The surface this nanobody covers is mostly helical, mixing charged side chains with leucines and aromatic rings. It belongs to an HTH hxlR-type domain-containing protein from Candidatus Bathyarchaeota.

Target sequence: MTVKKIFENQIFLILDFIYLNGPVRHRDIAQQTSSRGTLSLSLNSLLKEGLITRQVNTETKPIQTYYQITDKGKNLAEKLREIRKILGS

Starting nanobody: QVQLVESGGGLVQAGGSLRLSCAASRSISKIYDLGWYRQAPGKQRELVADIFPTGSAVYADSVKGRFTIARDNAKNTAYLQMNSLKPEDTAVYYCNADRLLFNYDNLWGQGTQVTVSS

Predicted structure:
């Protein structure tokens, strides 16, 4: 295992996906993972840490859940990218 | 196979400006960080500037306020505007494309020489 594999953690991948593509629907995030069971745990962790926000749009059918990065989440995502570049240079 | 081609290097007097370009051979820019590194003789390669797919940019302290990085995702191209050049900016400048965390990929150009005379 290389040090770079630490950055393949599902929580970091989901944060980065939301950073790049937000706002995104829950279904778009689910397509990025092979395990839907751990997706909810990862999203809850990101929500609890204030790294993302969740908005439910009840005016659509079906009801749509959207995720967007916070300022804290953006800063973390960008710092993780900077750290990874140190490892690759 | 994706290739990166740098252009815009050359010789310039101190205080002058250069604009570097880095073109990718195919459409990769929307998922890659694009950036510039430089290596002077006898020194380690160092990050100069990097621009994320979102448009956010990071700069080395030594170039902040003088260099500006930009990207044109439609053209798969990154630009480095280098103003107020100093002799210590003399180096080979390398374009870099670095992909997201999973399916890691790290691409380098062959480099373009920038020489700043005093």

All structures and outcomes here are computed predictions, judged at the interface, and none is measured. Numbering runs sequentially along each chain, without an antibody scheme. Each trial makes swaps in the incumbent, the best binder so far.

## Trial 1: CDR2

Is binding to the target preserved, improved, or reduced following F52E/T54V?

Prediction: Reduced. CDR2 trades a ring for an acid and loses a hydroxyl. Neither this variant nor the start can be placed reliably on the target, so contacts offer no explanation.

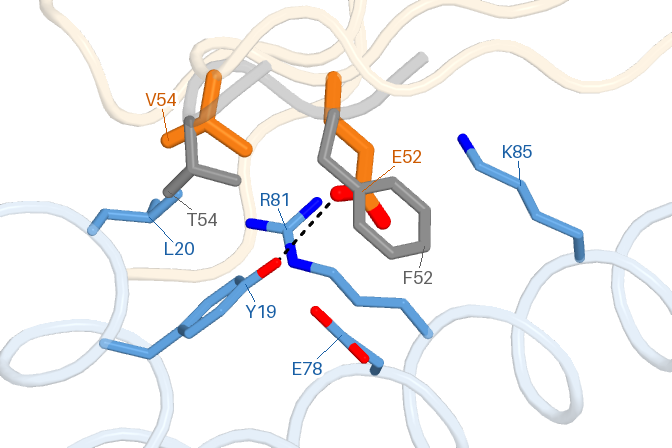
F52E/T54V near target Y19, E78 and R81, with old side chains gray, new ones orange and target residues blue. In every panel, a dashed line is a polar contact in that particular model; only those that persist from model to model count as bonds in the text.

## Trial 2: CDR2 and CDR3

Would F52Y/R99D make the nanobody bind any differently from the incumbent?

Prediction: Yes, more weakly. The CDR2 ring gains a hydroxyl while a CDR3 charge turns negative. With both placements uncertain, we cannot say which swap matters.

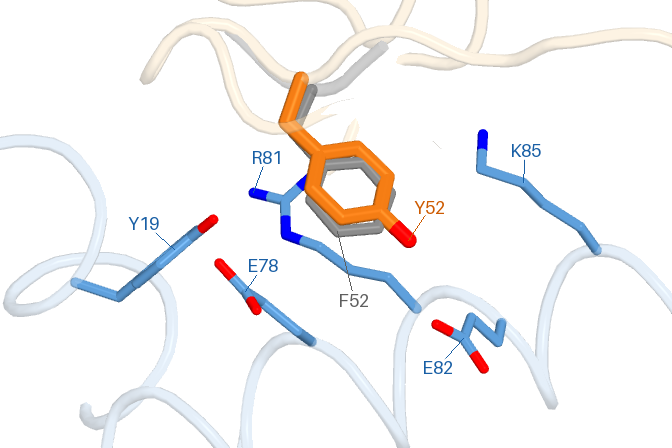
F52Y near target E78, R81 and E82.

## Trial 3: CDR3

Is the interaction likely to be reinforced by D98Q/Y104L?

Prediction: No, likely left as is. CDR3 gives up a negative charge and a ring, and still no dependable pose emerges. We keep the start.

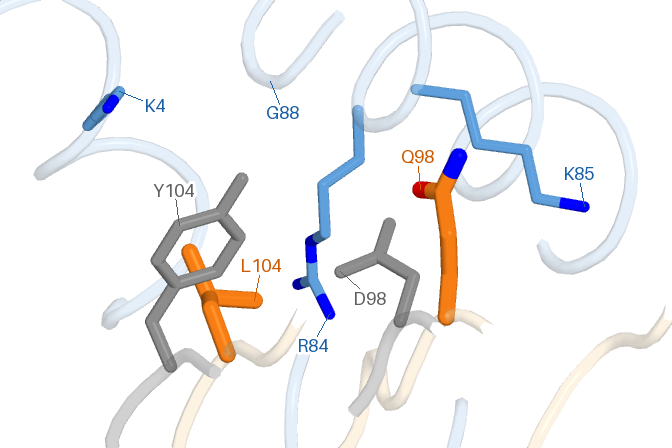
D98Q/Y104L near target K4, R84 and K85.

## Trial 4: CDR2 and CDR3

Is the P53R/L101E variant a stronger binder?

Prediction: No, it's weaker. Charges replace a rigid proline and a greasy leucine. Loop shape or nonpolar packing may suffer, though the structures are too uncertain to tell.

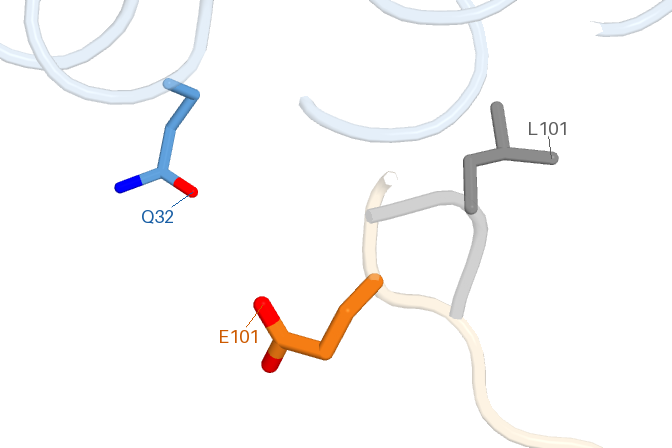
L101E near target Q32, with the old binder laid onto the new pose.

## Trial 5: CDR1 and CDR3

Does D33E/L101Q hurt binding?

Prediction: Yes, it hurts. The CDR1 acid lengthens, and binder position 101 again turns polar. That hints at a nonpolar preference there, but neither trial isolates it or yields trustworthy contacts.

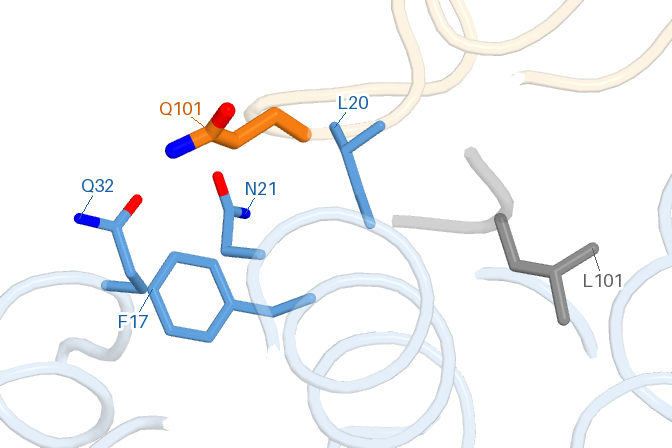
L101Q near target F17, L20 and N21, with the old binder overlaid on the new pose.

## Trial 6: CDR2 and CDR3

Is binding preserved, improved, or reduced following D50S/L100Y?

Prediction: Improved. A credible pose appears, with binder S50 against target K85 and binder Y100 against target D16, R81 and R84. A tyrosine ring can lie along arginine's flat charged group, which may help, though the swaps share the credit. Both enter the incumbent.

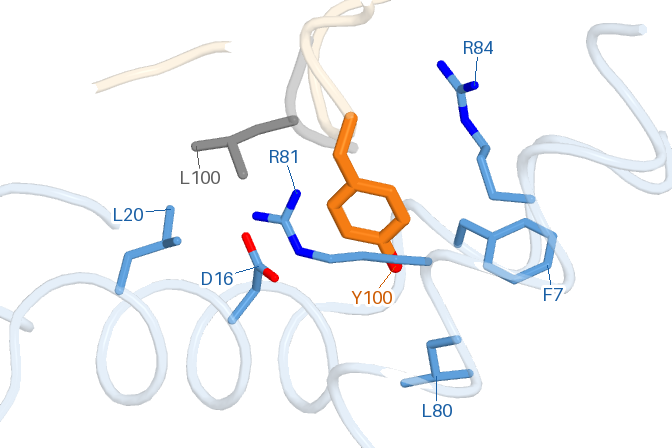
L100Y near target D16, R81 and R84.

## Trial 7: CDR2

Would S50T/F52R change how the nanobody binds?

Prediction: Yes, it binds far more weakly. In the incumbent, S50 touches target K85 and F52 lies on target E78 and R81. The variant has no settled pose. Its new arginine may repel target R81, or threonine's extra methyl may crowd the interface.

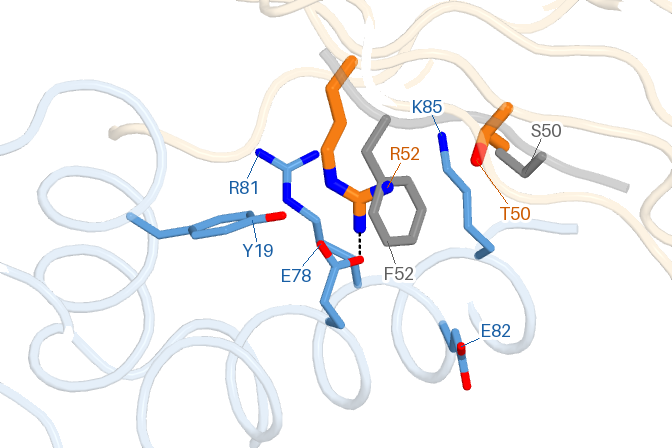
S50T/F52R near target E78, R81 and K85.

## Trial 8: CDR2

Is the interaction likely to be reinforced by T54S/S56N?

Prediction: No, likely left as is. Binder position 54 leaves target Y19 and hydrogen-bonds to target E78 instead. Binder N56 keeps serine's bond to that glutamate and adds packing, while binder P53 meets target Y19. Gains and losses apparently balance, and the incumbent stays.

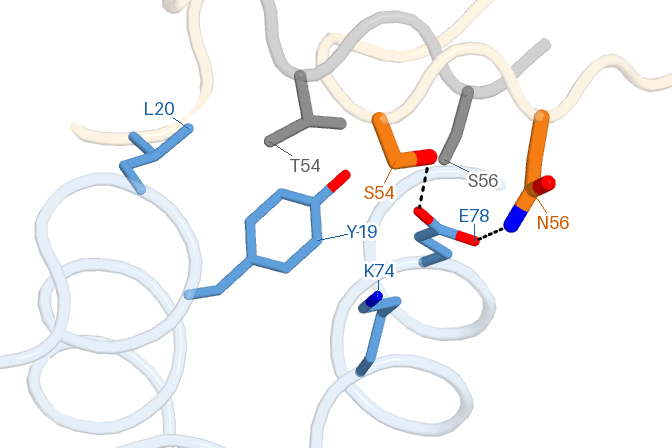
T54S/S56N near target Y19, K74 and E78.

## Trial 9: CDR2 and CDR3

Is the V58H/R99T variant a stronger binder?

Prediction: No, it's much weaker. Beforehand, binder V58 rests on target E82 and binder R99 only grazes target R84. Afterwards, the placement is unreliable. Histidine may fit poorly in valine's space, though the lost arginine could contribute.

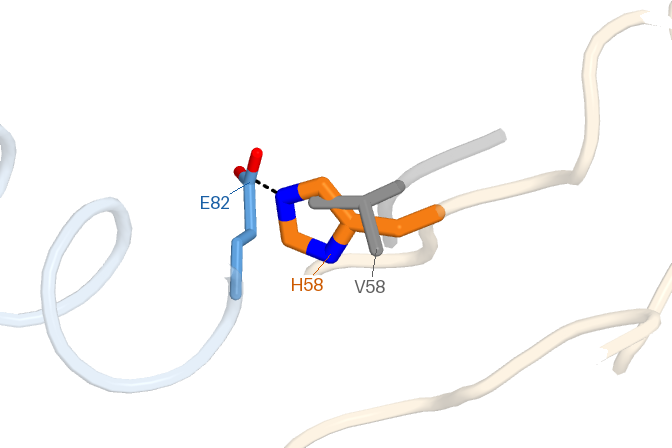
V58H near target E82.

## Trial 10: CDR2 and CDR3

Does F52R/Y100E hurt binding?

Prediction: Yes, badly. The binder rings that flank target R81 are gone, along with any dependable pose. Although glutamate might seem suited to the target's arginines, it offers less packing surface and could repel target D16.

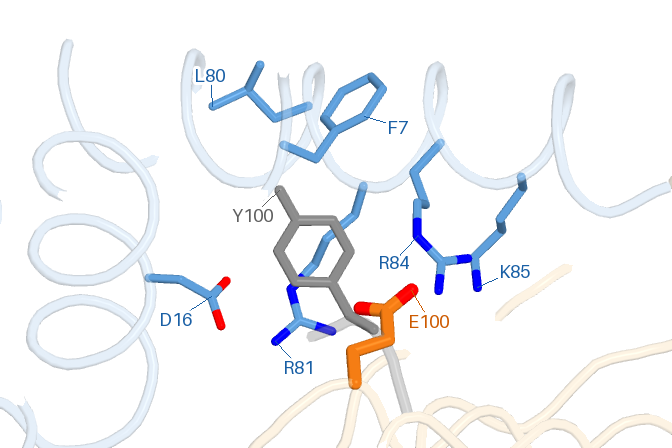
Y100E near target D16, R81 and R84, with the variant laid onto the earlier pose.

## Trial 11: CDR3

Is binding preserved, improved, or reduced following R99S/L101F?

Prediction: Reduced. Binder F101 extends leucine's contact with target D16 to target F7, F12 and L13, and binder D33 and T54 gain contacts too. However, binder position 99 stops brushing target R84, and binder D98 loses its salt bridge to target K85. Those losses may outweigh the wider packing.

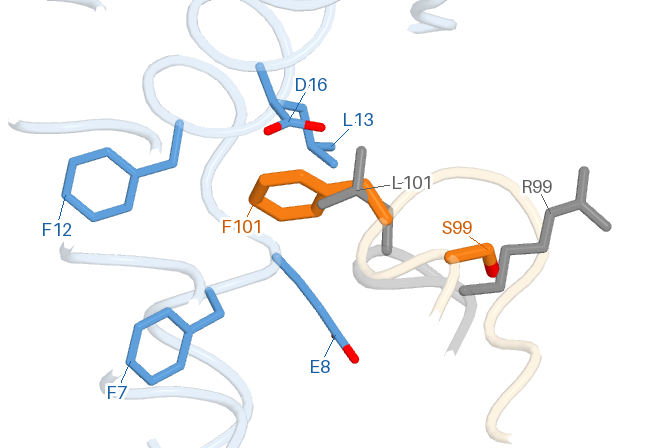
R99S/L101F with target F7, F12, L13 and D16.

## Trial 12: CDR2 and CDR3

Would P53S/Y100R make the nanobody bind any differently?

Prediction: Yes, far more weakly. The binder loses the proline resting on target L20 and the tyrosine against target R81 and R84, and its pose becomes doubtful. A looser loop and charge repulsion are both plausible causes.

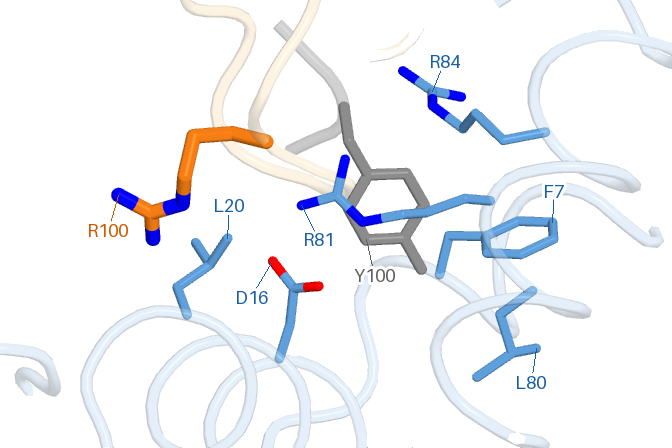
Y100R near target D16, R81 and R84.

## Trial 13: CDR3

Is the interaction likely to be reinforced by Y100R/L101F?

Prediction: No, likely undermined. Binder R100 touches target R84 and makes a backbone hydrogen bond there, but brings like charges together and drops tyrosine's other contacts. Binder F101 additionally reaches target R81, and binder T54 bonds to target E78, apparently without compensating.

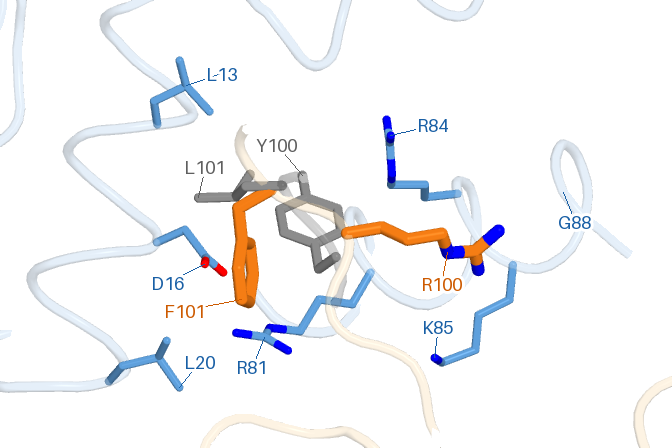
Y100R/L101F near target D16, R81 and R84.

## Trial 14: CDR2

Is the S50D/T54S variant a stronger binder?

Prediction: No, it binds about as well. Binder D50 gains a salt bridge to target K85 as binder D98 loses its own. Among other shifts, binder position 54 moves its hydrogen bond from target Y19 to E78. The incumbent stays, but tolerating aspartate's return suggests that tyrosine drives the gain in trial 6.

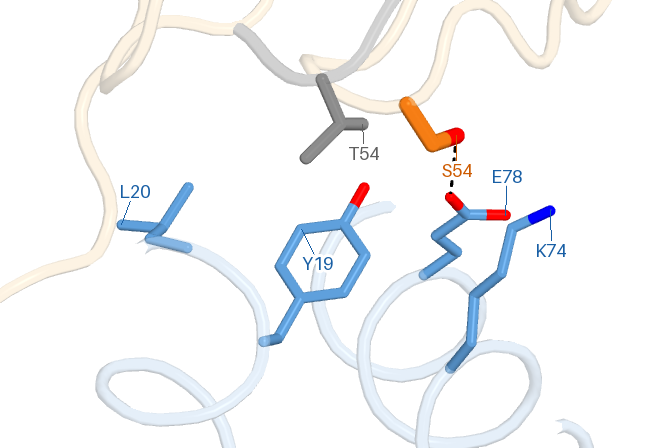
T54S near target Y19, K74 and E78.

## Trial 15: CDR2 and CDR3

Does F52L/Y100F hurt binding?

Prediction: Yes, severely. These swaps look conservative, yet the arrangement around target R81 can no longer be modelled reliably. The flat ring of binder F52, the hydroxyl of binder Y100, or both may be needed.

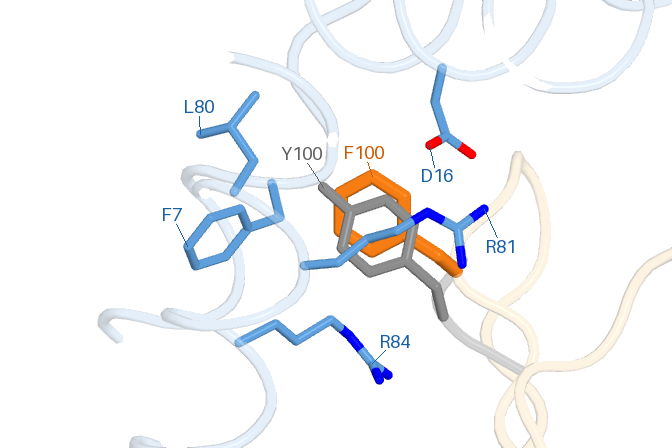
Y100F near target D16, R81 and R84.

## Trial 16: CDR2 and CDR3

Is binding preserved, improved, or reduced following P53Q/N103F?

Prediction: Reduced. Binder F103 reaches target K4 and R84, where asparagine has no lasting contact, and binder L101 meets target F7. But binder Q53 only skims target Y19 and L20, so proline's fit against that leucine, or its rigidity, may matter more.

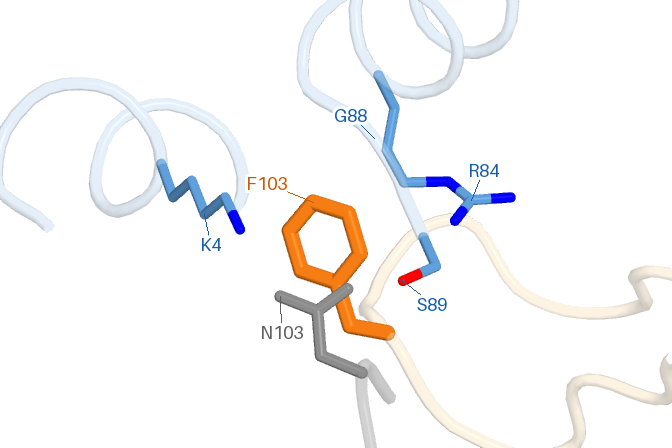
N103F near target K4 and R84.

## Trial 17: CDR1 and CDR2

Would I31K/S56N make the nanobody bind any differently?

Prediction: Yes, more strongly. Unlike isoleucine, binder K31 engages the target, lying along its L20 and hydrogen-bonding to its N21. Binder N56 adds packing on target E78, binder T54 shifts its bond there from target Y19, and binder D33 meets target R81. Since S56N also appears in the neutral trial 8, lysine's long reach is the likelier cause. Both swaps carry forward.

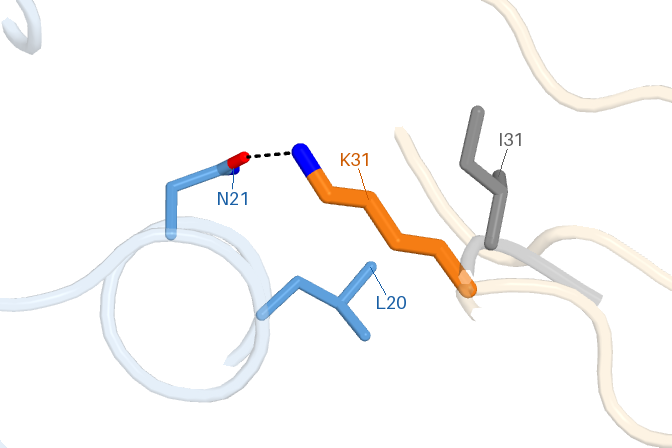
I31K near target L20 and N21, with the old binder laid onto the new pose.

## Trial 18: CDR1 and CDR3

Is the interaction likely to be reinforced by L34A/R99F?

Prediction: Yes, likely reinforced. Neither position holds a consistent target contact before or after. Binder K31 moves its hydrogen bond from target N21 to the backbone of target L20, binder L47 leaves target K85, and binder D98 loses a salt bridge to target R84. These contacts do not explain the gain. Both swaps are kept.

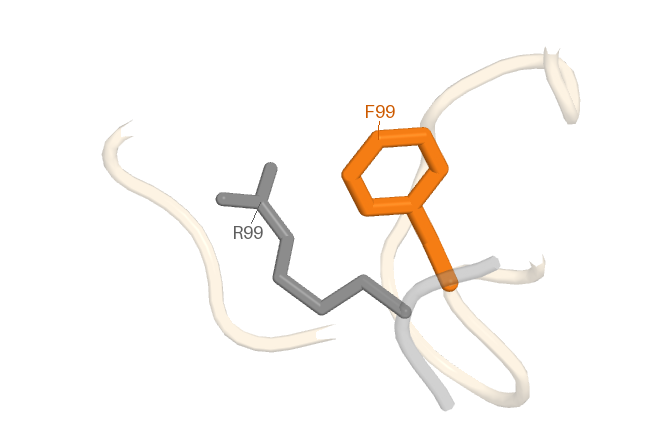
R99F, with no target residue close enough to draw.

## What this target wants

The best design carries I31K/L34A/D50S/S56N/R99F/L100Y. It is predicted to bind far better than the start, with moderate confidence in its interface.

Final sequence: QVQLVESGGGLVQAGGSLRLSCAASRSISKKYDAGWYRQAPGKQRELVASIFPTGNAVYADSVKGRFTIARDNAKNTAYLQMNSLKPEDTAVYYCNADFYLFNYDNLWGQGTQVTVSS

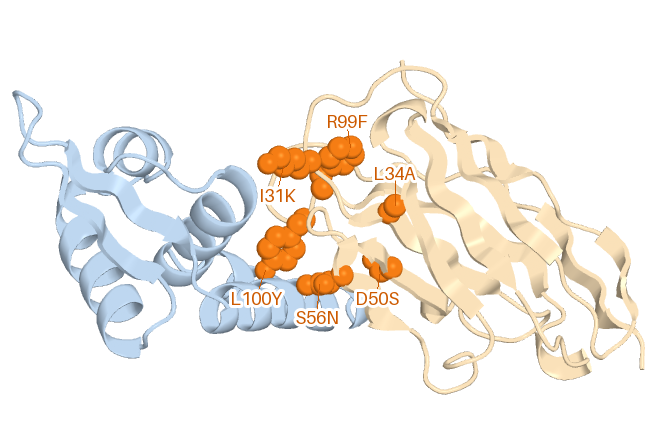
The final complex, with the target pale blue, the binder pale orange and side chains that differ from the start as orange spheres.

The predictions favor aromatic rings around target R81: phenylalanine at binder position 52 and tyrosine at 100, which also covers target D16, L80 and R84. Acids complement this basic patch, with binder D33 bridging to target R81 and K85, and binder D98 to target K85. Serine or aspartate appears acceptable at binder position 50.

Around that center, the models favor nonpolar packing by binder P53 on target L20, binder V58 on target E82, and binder L101 on target L13 and D16. Small polar side chains at binder positions 54 and 56 hydrogen-bond to target E78, binder K31 reaches target L20, and the nanobody's framework Y37 and W108 meet target S89.

The predictions argue against charges at binder positions 52 and 100, and against replacing binder P53 or L101. Because swaps come in pairs, each preference remains an inference, and extra contacts alone do not promise stronger predicted binding.